The target was a DinB superfamily protein from Bacteroidota, possibly a single domain of it.

Target sequence: MTTEFTQLFSRDLDRLQAEIQAFRKESNLWMTKGDIKNSAGNLCLHLMGNLRTYIGRNMGSYAYVRDRDAEFALKDIPAEIVLNQIKETKALVVATLTQMAPEDLEAPHKEEVFGYAMSNRYFLLHLLAHLSYHLGQINYLRRVLEE

Starting antibody Fv, each chain numbered sequentially: VH: EVQLVQSGPELKKPGASVKVSCKASGYPDDDYGMNWVRQAPGQGLEWMGWILVIFGEITYADDFKGRFVFSLDTSVSTAYLQISSLKAEDTAVYYCERINPISNWGQGTLVTVSS VL: DIQVTQSPSSLSASVGDRVTITCITSTDIGKSLNWYQQKPGKVPKLLISGASSLQPGVPSRFSGSGSGTDFTLTISSLQPEDVATYYCLQASREGSTFGQGTKVEIK

Folding the sequences together gives this model.
């Protein structure tokens, strides 16, 4: 299971890199339209804070103080900085997952994120779905803003 | 900081319907669970059920299967509780609670059902 | 259909007293038990998740313990602001159940 998680998170973080790079106008990373509440840039910051926290910090040894408010409030960060942060997040996720023992997957996650207990294995499945969900939002928002 | 703002108090007759809203304000995100909790006057808390926002997974407590319906409108960051065929015993304060992983509560919505 | 029995239903204690509240579940739930506080006229507040994990901003005089079927909330030194009704919640993906509550008052 850790091999499959490592492969799929790597694939989808590479896709996140590609989606950010595909923006032709850098300012569109920080724009919304209509009733859409989160920019592509903010969704990307959110994904990185989410994965650094729940995989890197909670399943590994990464020292991280999450600022969730900043993930949604920061604006106009240069695309090069965002792209470097995606690379760092990918490296952290891969390192953490490759070091996990099989019994660590079945252990309860150290936080009850939704108010109930989950195994690390179940929560990793959730986190992969969450990454894919926001990737879809980023892809569509880019297409709307850049047409 | 996320805040949950619920719709105002409702006065209804038996047999009517009511729809309570719970709107997330502050920064919008859709990676959380939303619980519904009831408290009749002078009574304890009752867990009614929950909805996981991203995936729309709903669980109702046994006593709340039927007349109670949870729904979401993610375009306006609002969860809804609809109660049909209101009975006098539905008189209560209805709370929404968001967890991810910090617990935030709405202010409560008093629904009064009387003839 | 997990039953949760919370005791006592009420208690009265002096400032500085140690207060203990118990929840017993009908089946083994591991550590999936949360504790909530509701002050008079206020909305509930999560104090403890996972039987023993204090929420941010919760005073250290609050502690939780237990696993399986027997769970305890302890207030090591009761303060006037701790006057409230306390509830345990058995929580799972398949459903949750509140205890009936324990009303804590100052003598």

All structures described here were predicted, and every outcome was computed from them rather than measured.

The first design carried light Ala91Ile/Ser92Asn in CDR-L3 and left the modelled interaction essentially unchanged. Light Ile91 kept the alanine's contact with target Tyr116 and also reached Gly115, while light Asn92 gave up the serine's faint touch on Tyr116. Hydrogen bonds formed elsewhere, but those to target Glu112 and Gly115 disappeared, so gains and losses may have cancelled. The starting sequence remained the reference.

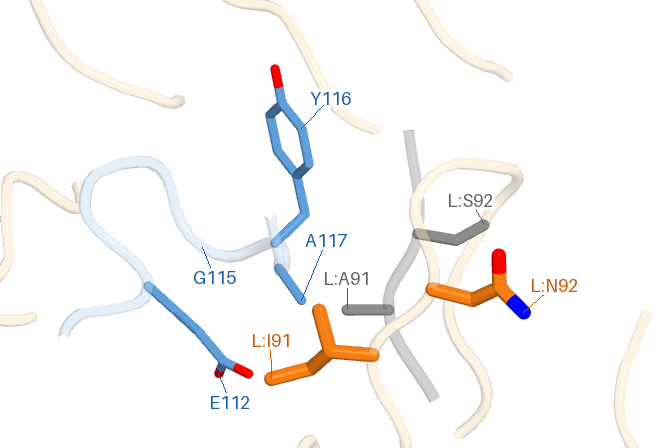
Light Ala91Ile/Ser92Asn beside target Gly115 and Tyr116, with old side chains in gray, new ones in orange and target residues in blue. These views use one predicted model apiece and draw its polar contacts as dashes; only those that persist from model to model count as bonds in the text.

Heavy Pro28Gly/Ile99Val was predicted to improve binding and became the reference. In CDR-H1, the proline had rested against target Lys37, whereas the glycine hydrogen-bonded through its backbone to Asn38, and neighbouring heavy Asp29 gained packing and a hydrogen bond with target His46. In CDR-H3, the smaller valine kept target Phe114 but lost Gly115. A more flexible CDR-H1 may have seated the aspartate better, although neither mutation was tested alone.

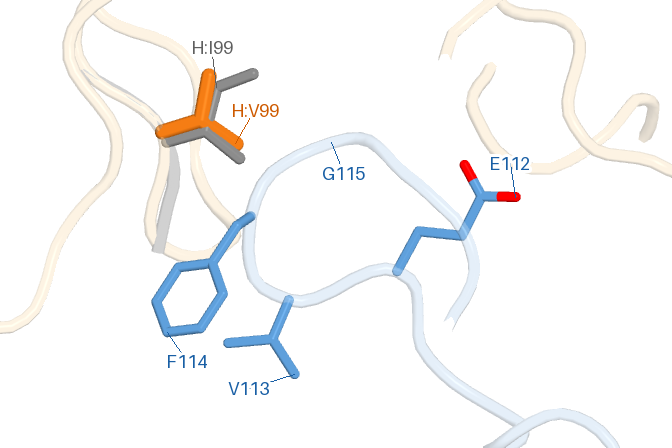
Heavy Ile99Val beside target Phe114 and Gly115.

With heavy Tyr27Leu/Phe55Met, the modelled interaction became weaker, and the reference was kept. Leucine in CDR-H1 still lay against target Phe72 and Ala73. In CDR-H2, however, the phenylalanine had covered His126, Ala129 and Tyr133 on a target helix, and methionine only grazed Ala129. Heavy Asp29 also lost its salt bridge to target Arg68. A flexible chain may have been a poor substitute for a broad ring on that surface.

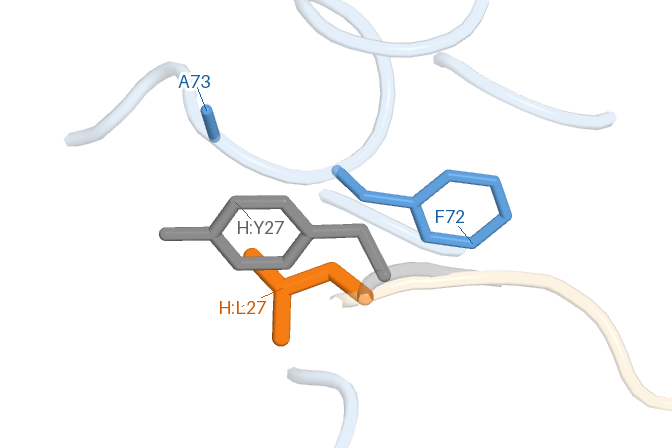
Heavy Tyr27Leu beside target Phe72 and Ala73.

Heavy Leu52Asn/Phe55Ile, both in CDR-H2, underperformed badly in silico. The complex could not be placed reliably, so its new contacts were unknown. The pair put a polar amide where leucine had met target Phe114 and again removed the ring from the helix around target Ala129, probably eroding hydrophobic contact at both sites.

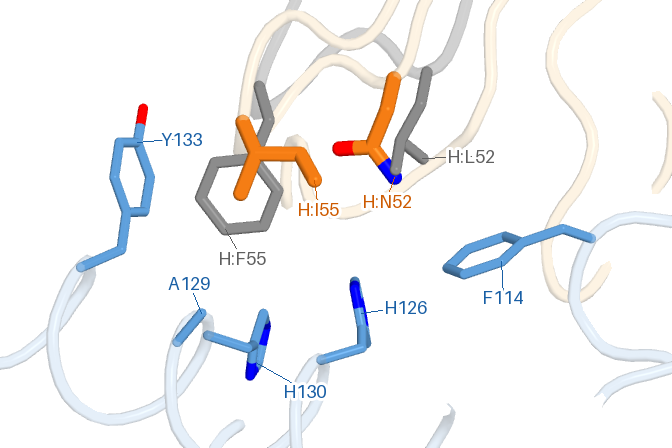
Heavy Leu52Asn/Phe55Ile with target Phe114, His126, Ala129 and Tyr133.

Heavy Tyr32His/light Asn34Ile was predicted to impair binding and was not retained. Heavy position 32, in CDR-H1, only brushed target Phe114 with either side chain. In CDR-L1, the asparagine had hydrogen-bonded to the backbone of target Gly115, which isoleucine could merely rest against, and the bond from heavy Asp29 to target His46 also vanished. Exposed backbone may favor a polar partner, though the first design had lost the same Gly115 bond without net cost.

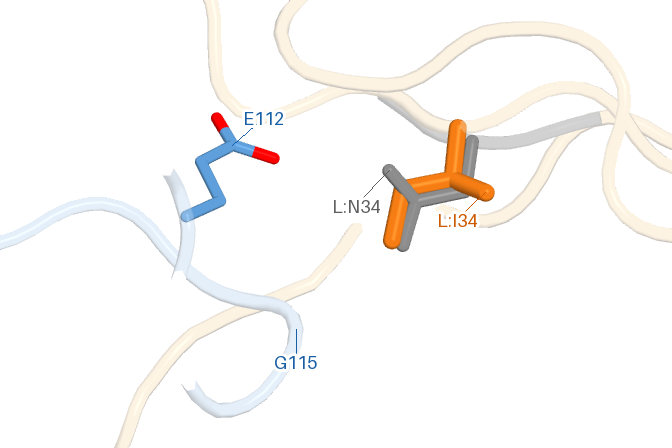
Light Asn34Ile beside target Glu112 and Gly115.

For heavy Asp31Lys/light Ser32Glu, the modelled interaction was far weaker, with no dependable binding geometry. The CDR-H1 aspartate had hydrogen-bonded to target His126 and lain against Phe114 and His130, and lysine brought greater length and the opposite charge. The CDR-L1 serine had sat at the fringe of target Glu112 and Ala117, where a glutamate could have met repulsion. Either mutation might have been responsible.

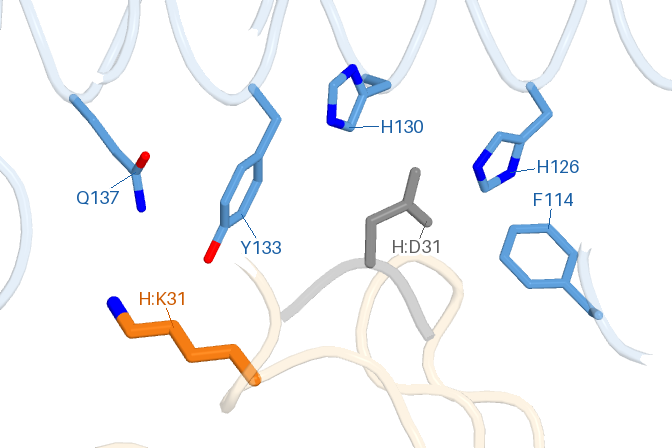
Heavy Asp31Lys laid onto the reference pose, near target Phe114, His126 and His130.

Heavy Gly28Ile/Pro101Gly made no appreciable difference in silico, and the reference stood. Heavy Ile28 preserved the backbone bond to target Asn38 and added packing on Lys37. In CDR-H3, glycine exchanged the proline's packing on target Val113 for a hydrogen bond between backbones. Heavy Asp29 lost target His46, while heavy Arg98 no longer sat near the like-charged target Arg68. Glycine at heavy position 28 was thus not needed for the Asn38 bond.

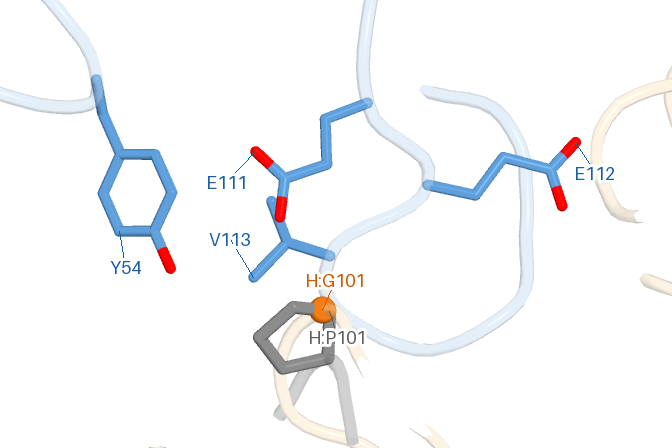
Heavy Pro101Gly beside target Glu112 and Val113.

Heavy Asp29Pro/light Arg93Pro was predicted to impair binding severely and yielded no trustworthy arrangement of the complex. The aspartate had hydrogen-bonded to target His46, His130 and His134, packed on His46 and Phe72, and formed a salt bridge with Arg68. The CDR-L3 arginine had lain along target Tyr116 and Tyr122, hydrogen-bonding to the latter. Proline could supply none of these polar side-chain interactions and may also have distorted both loops.

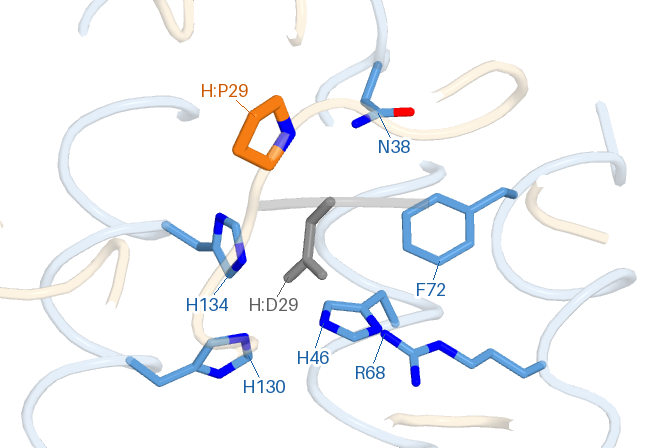
Heavy Asp29Pro laid onto the reference pose, among target His46, Arg68, His130 and His134.

The pair heavy Asp29Phe/light Ser32Thr also fell far behind the reference in silico and could not be positioned with confidence. The light-chain mutation was conservative and affected a marginal contact. Suspicion therefore fell mainly on the bulky, uncharged ring, which replaced a carboxylate well suited to the target's clustered histidines and Arg68.

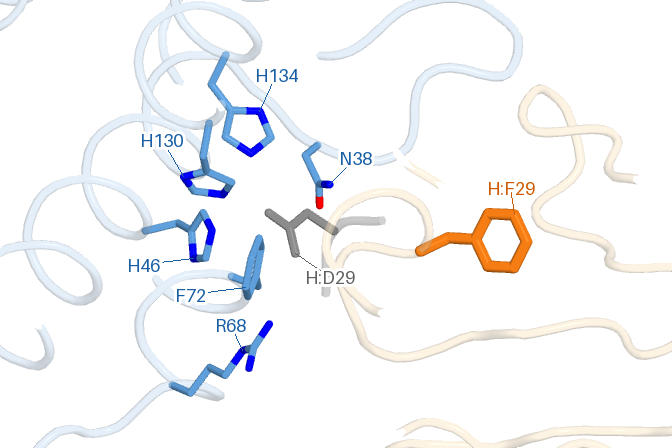
Heavy Asp29Phe laid onto the reference pose, among target His46, Arg68, His130 and His134.

Introducing heavy Ile54Leu/light Arg93Ser weakened the modelled interaction. In CDR-H2, leucine met target Tyr133 as isoleucine had. Light Ser93 retained target Tyr116 but lost both packing and hydrogen bonding with Tyr122, suggesting that the arginine's reach had been useful. The reference was unchanged.

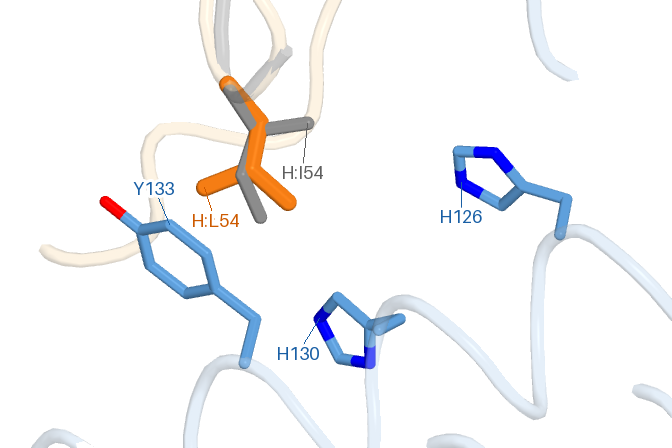
Heavy Ile54Leu beside target His130 and Tyr133.

Heavy Gly33Leu/Ile102Val outperformed the reference in silico and replaced it. The CDR-H1 glycine had scarcely reached target Phe114, whereas leucine packed against both Phe114 and Tyr116. Heavy position 102, in CDR-H3, made no stable contact before or after. Light Ser32 gained a hydrogen bond to the backbone of target Ala117, while heavy Trp50 lost Tyr116. Filling space beside the aromatic rings of this target loop was the likeliest explanation, though the leucine was not tested separately.

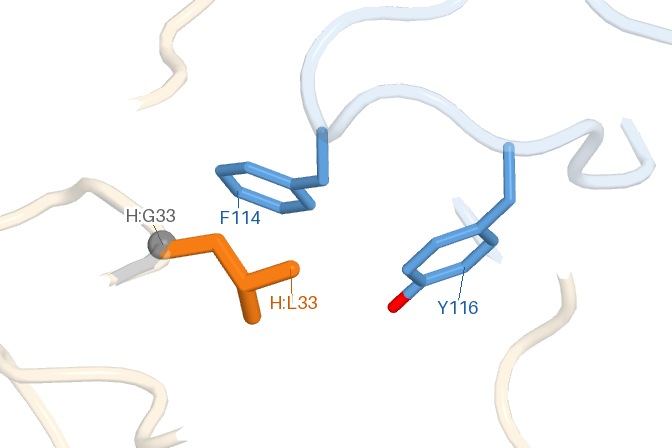
Heavy Gly33Leu beside target Phe114 and Tyr116.

Against this new reference, heavy Asp29Tyr/Phe55Ser gave a much weaker modelled interaction. The tyrosine made none of the aspartate's bonds to the target histidines or Arg68 and only skimmed Asn38. The serine kept no lasting contact with the helix that phenylalanine had covered. New contacts elsewhere, including a hydrogen bond from heavy Tyr27 to target Asp69, apparently could not compensate.

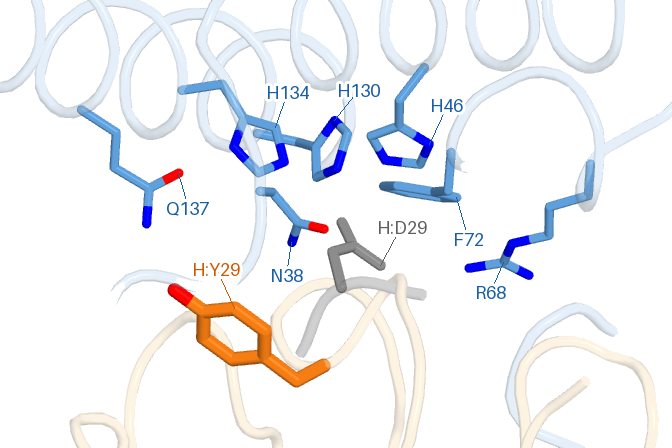
Heavy Asp29Tyr with target Asn38, His46, Arg68, His130 and His134.

Heavy Asp31Ser/Phe55Leu was likewise predicted to impair binding greatly. Serine preserved the hydrogen bond to target His126 but lacked the aspartate's charge and its packing on His130. Leucine lay against target Tyr122 and His126, leaving Ala129 and Tyr133, and heavy Asp29 lost packing on target Phe72 and His134. The binder seemed to have shifted into a poorer fit, despite fresh CDR-H2 contacts.

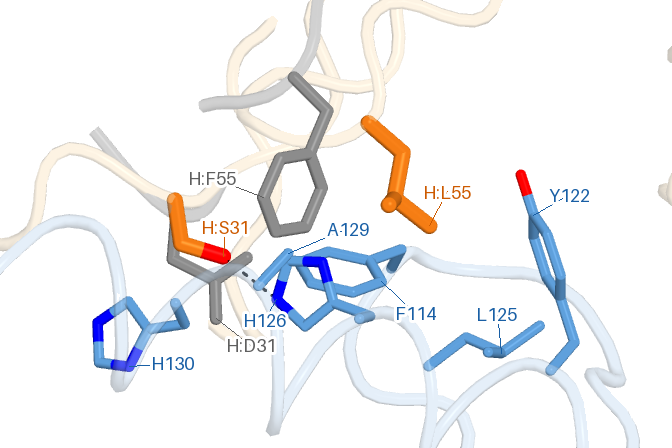
Heavy Asp31Ser/Phe55Leu near target Tyr122, His126, Ala129 and His130, with the old binder laid onto the new pose.

Heavy Tyr27Trp/light Ser92Trp underperformed by a wide margin in silico. Neither indole found new partners: heavy Trp27 stayed on target Phe72 and Ala73, and light Trp92 remained peripheral to Tyr116. Meanwhile, heavy Asp29 lost its bond to target His130 and its packing on His134, and light Ser32 lost its bond to target Ala117. The added bulk may have displaced these neighbours.

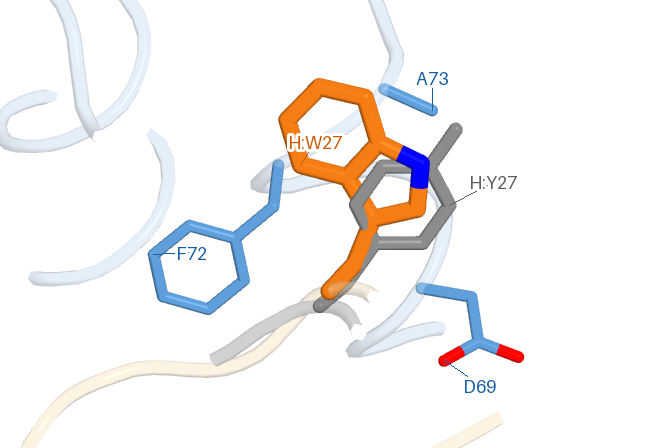
Heavy Tyr27Trp beside target Asp69, Phe72 and Ala73.

After heavy Gly28Ala/Ile54Trp, the modelled interaction again became much weaker. Alanine kept the backbone bond to target Asn38 and touched Lys37, while tryptophan extended the isoleucine's contact from target Tyr133 to His126 and His130. Heavy Asp29 lost target His46, but that had been tolerated alongside heavy Ile28, so the contacts did not fully explain the decline. The indole may have crowded the histidines.

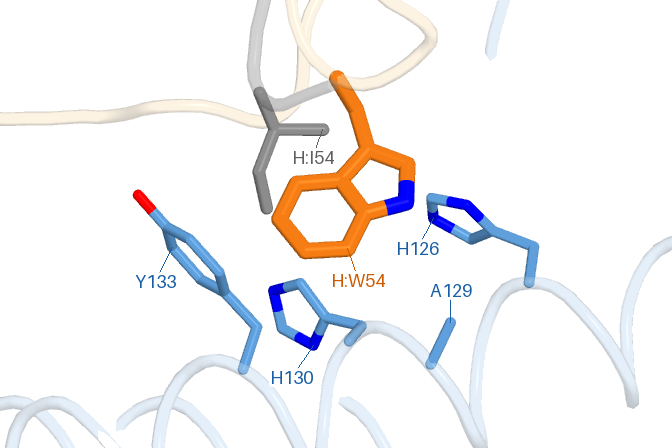
Heavy Ile54Trp beside target His126, His130 and Tyr133.

Heavy Val99Ile/Pro101Gly left predicted binding about level, and the reference was retained. Isoleucine regained target Gly115 alongside Phe114, and glycine again swapped packing on target Val113 for a backbone hydrogen bond. CDR-H3 appeared to accept either way of meeting this loop.

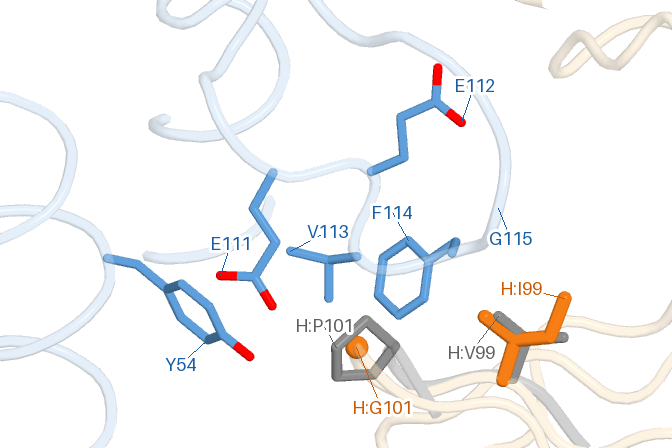
Heavy Val99Ile/Pro101Gly beside target Val113, Phe114 and Gly115.

The best design overall therefore carried heavy Pro28Gly/Gly33Leu/Ile99Val/Ile102Val with the original light chain. It had a confidently predicted interface and far outperformed the starting antibody in silico.

Final sequence: VH: EVQLVQSGPELKKPGASVKVSCKASGYGDDDYLMNWVRQAPGQGLEWMGWILVIFGEITYADDFKGRFVFSLDTSVSTAYLQISSLKAEDTAVYYCERVNPVSNWGQGTLVTVSS VL: DIQVTQSPSSLSASVGDRVTITCITSTDIGKSLNWYQQKPGKVPKLLISGASSLQPGVPSRFSGSGSGTDFTLTISSLQPEDVATYYCLQASREGSTFGQGTKVEIK

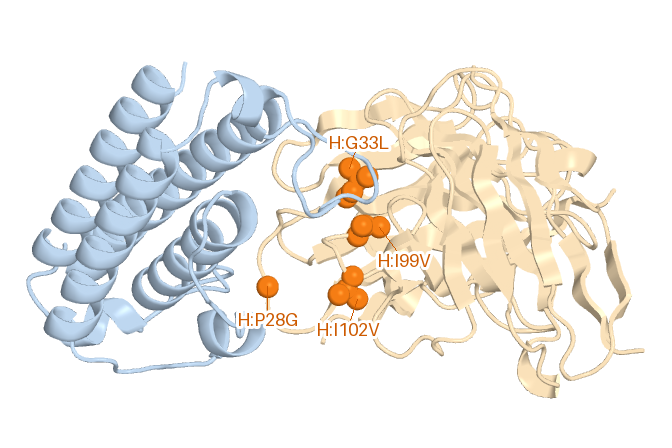
The whole final complex, with the target in pale blue, the binder in pale orange and side chains that differ from the start as orange spheres.

Taken together, and allowing that mutations were always made in pairs, the predictions favored a compact acidic side chain at heavy position 29, facing target His46, His130, His134 and Arg68, and another at heavy 31, by target His126. On the helix bearing target Ala129 and Tyr133, they favored phenylalanine at heavy 55 and a medium-sized aliphatic residue at heavy 54. The target loop around Phe114 and Tyr116 was best met by aliphatic side chains at heavy 33, 52 and 99, with light Ser32 and Asn34 bonding to its backbone and the long light Arg93 reaching target Tyr122. Heavy Tyr27 covered target Phe72 and Ala73, while heavy 28 and 101 and light 91 appeared more permissive.

The predictions disfavored designs that replaced either aspartate, removed the ring at heavy 55, made heavy 52 polar or light 34 hydrophobic, or shortened light 93. They also disfavored those with tryptophan at heavy 27 and light 92, or at heavy 54. Added bulk accompanied a predicted gain only where a leucine filled the space left by a glycine beside the target's aromatic rings.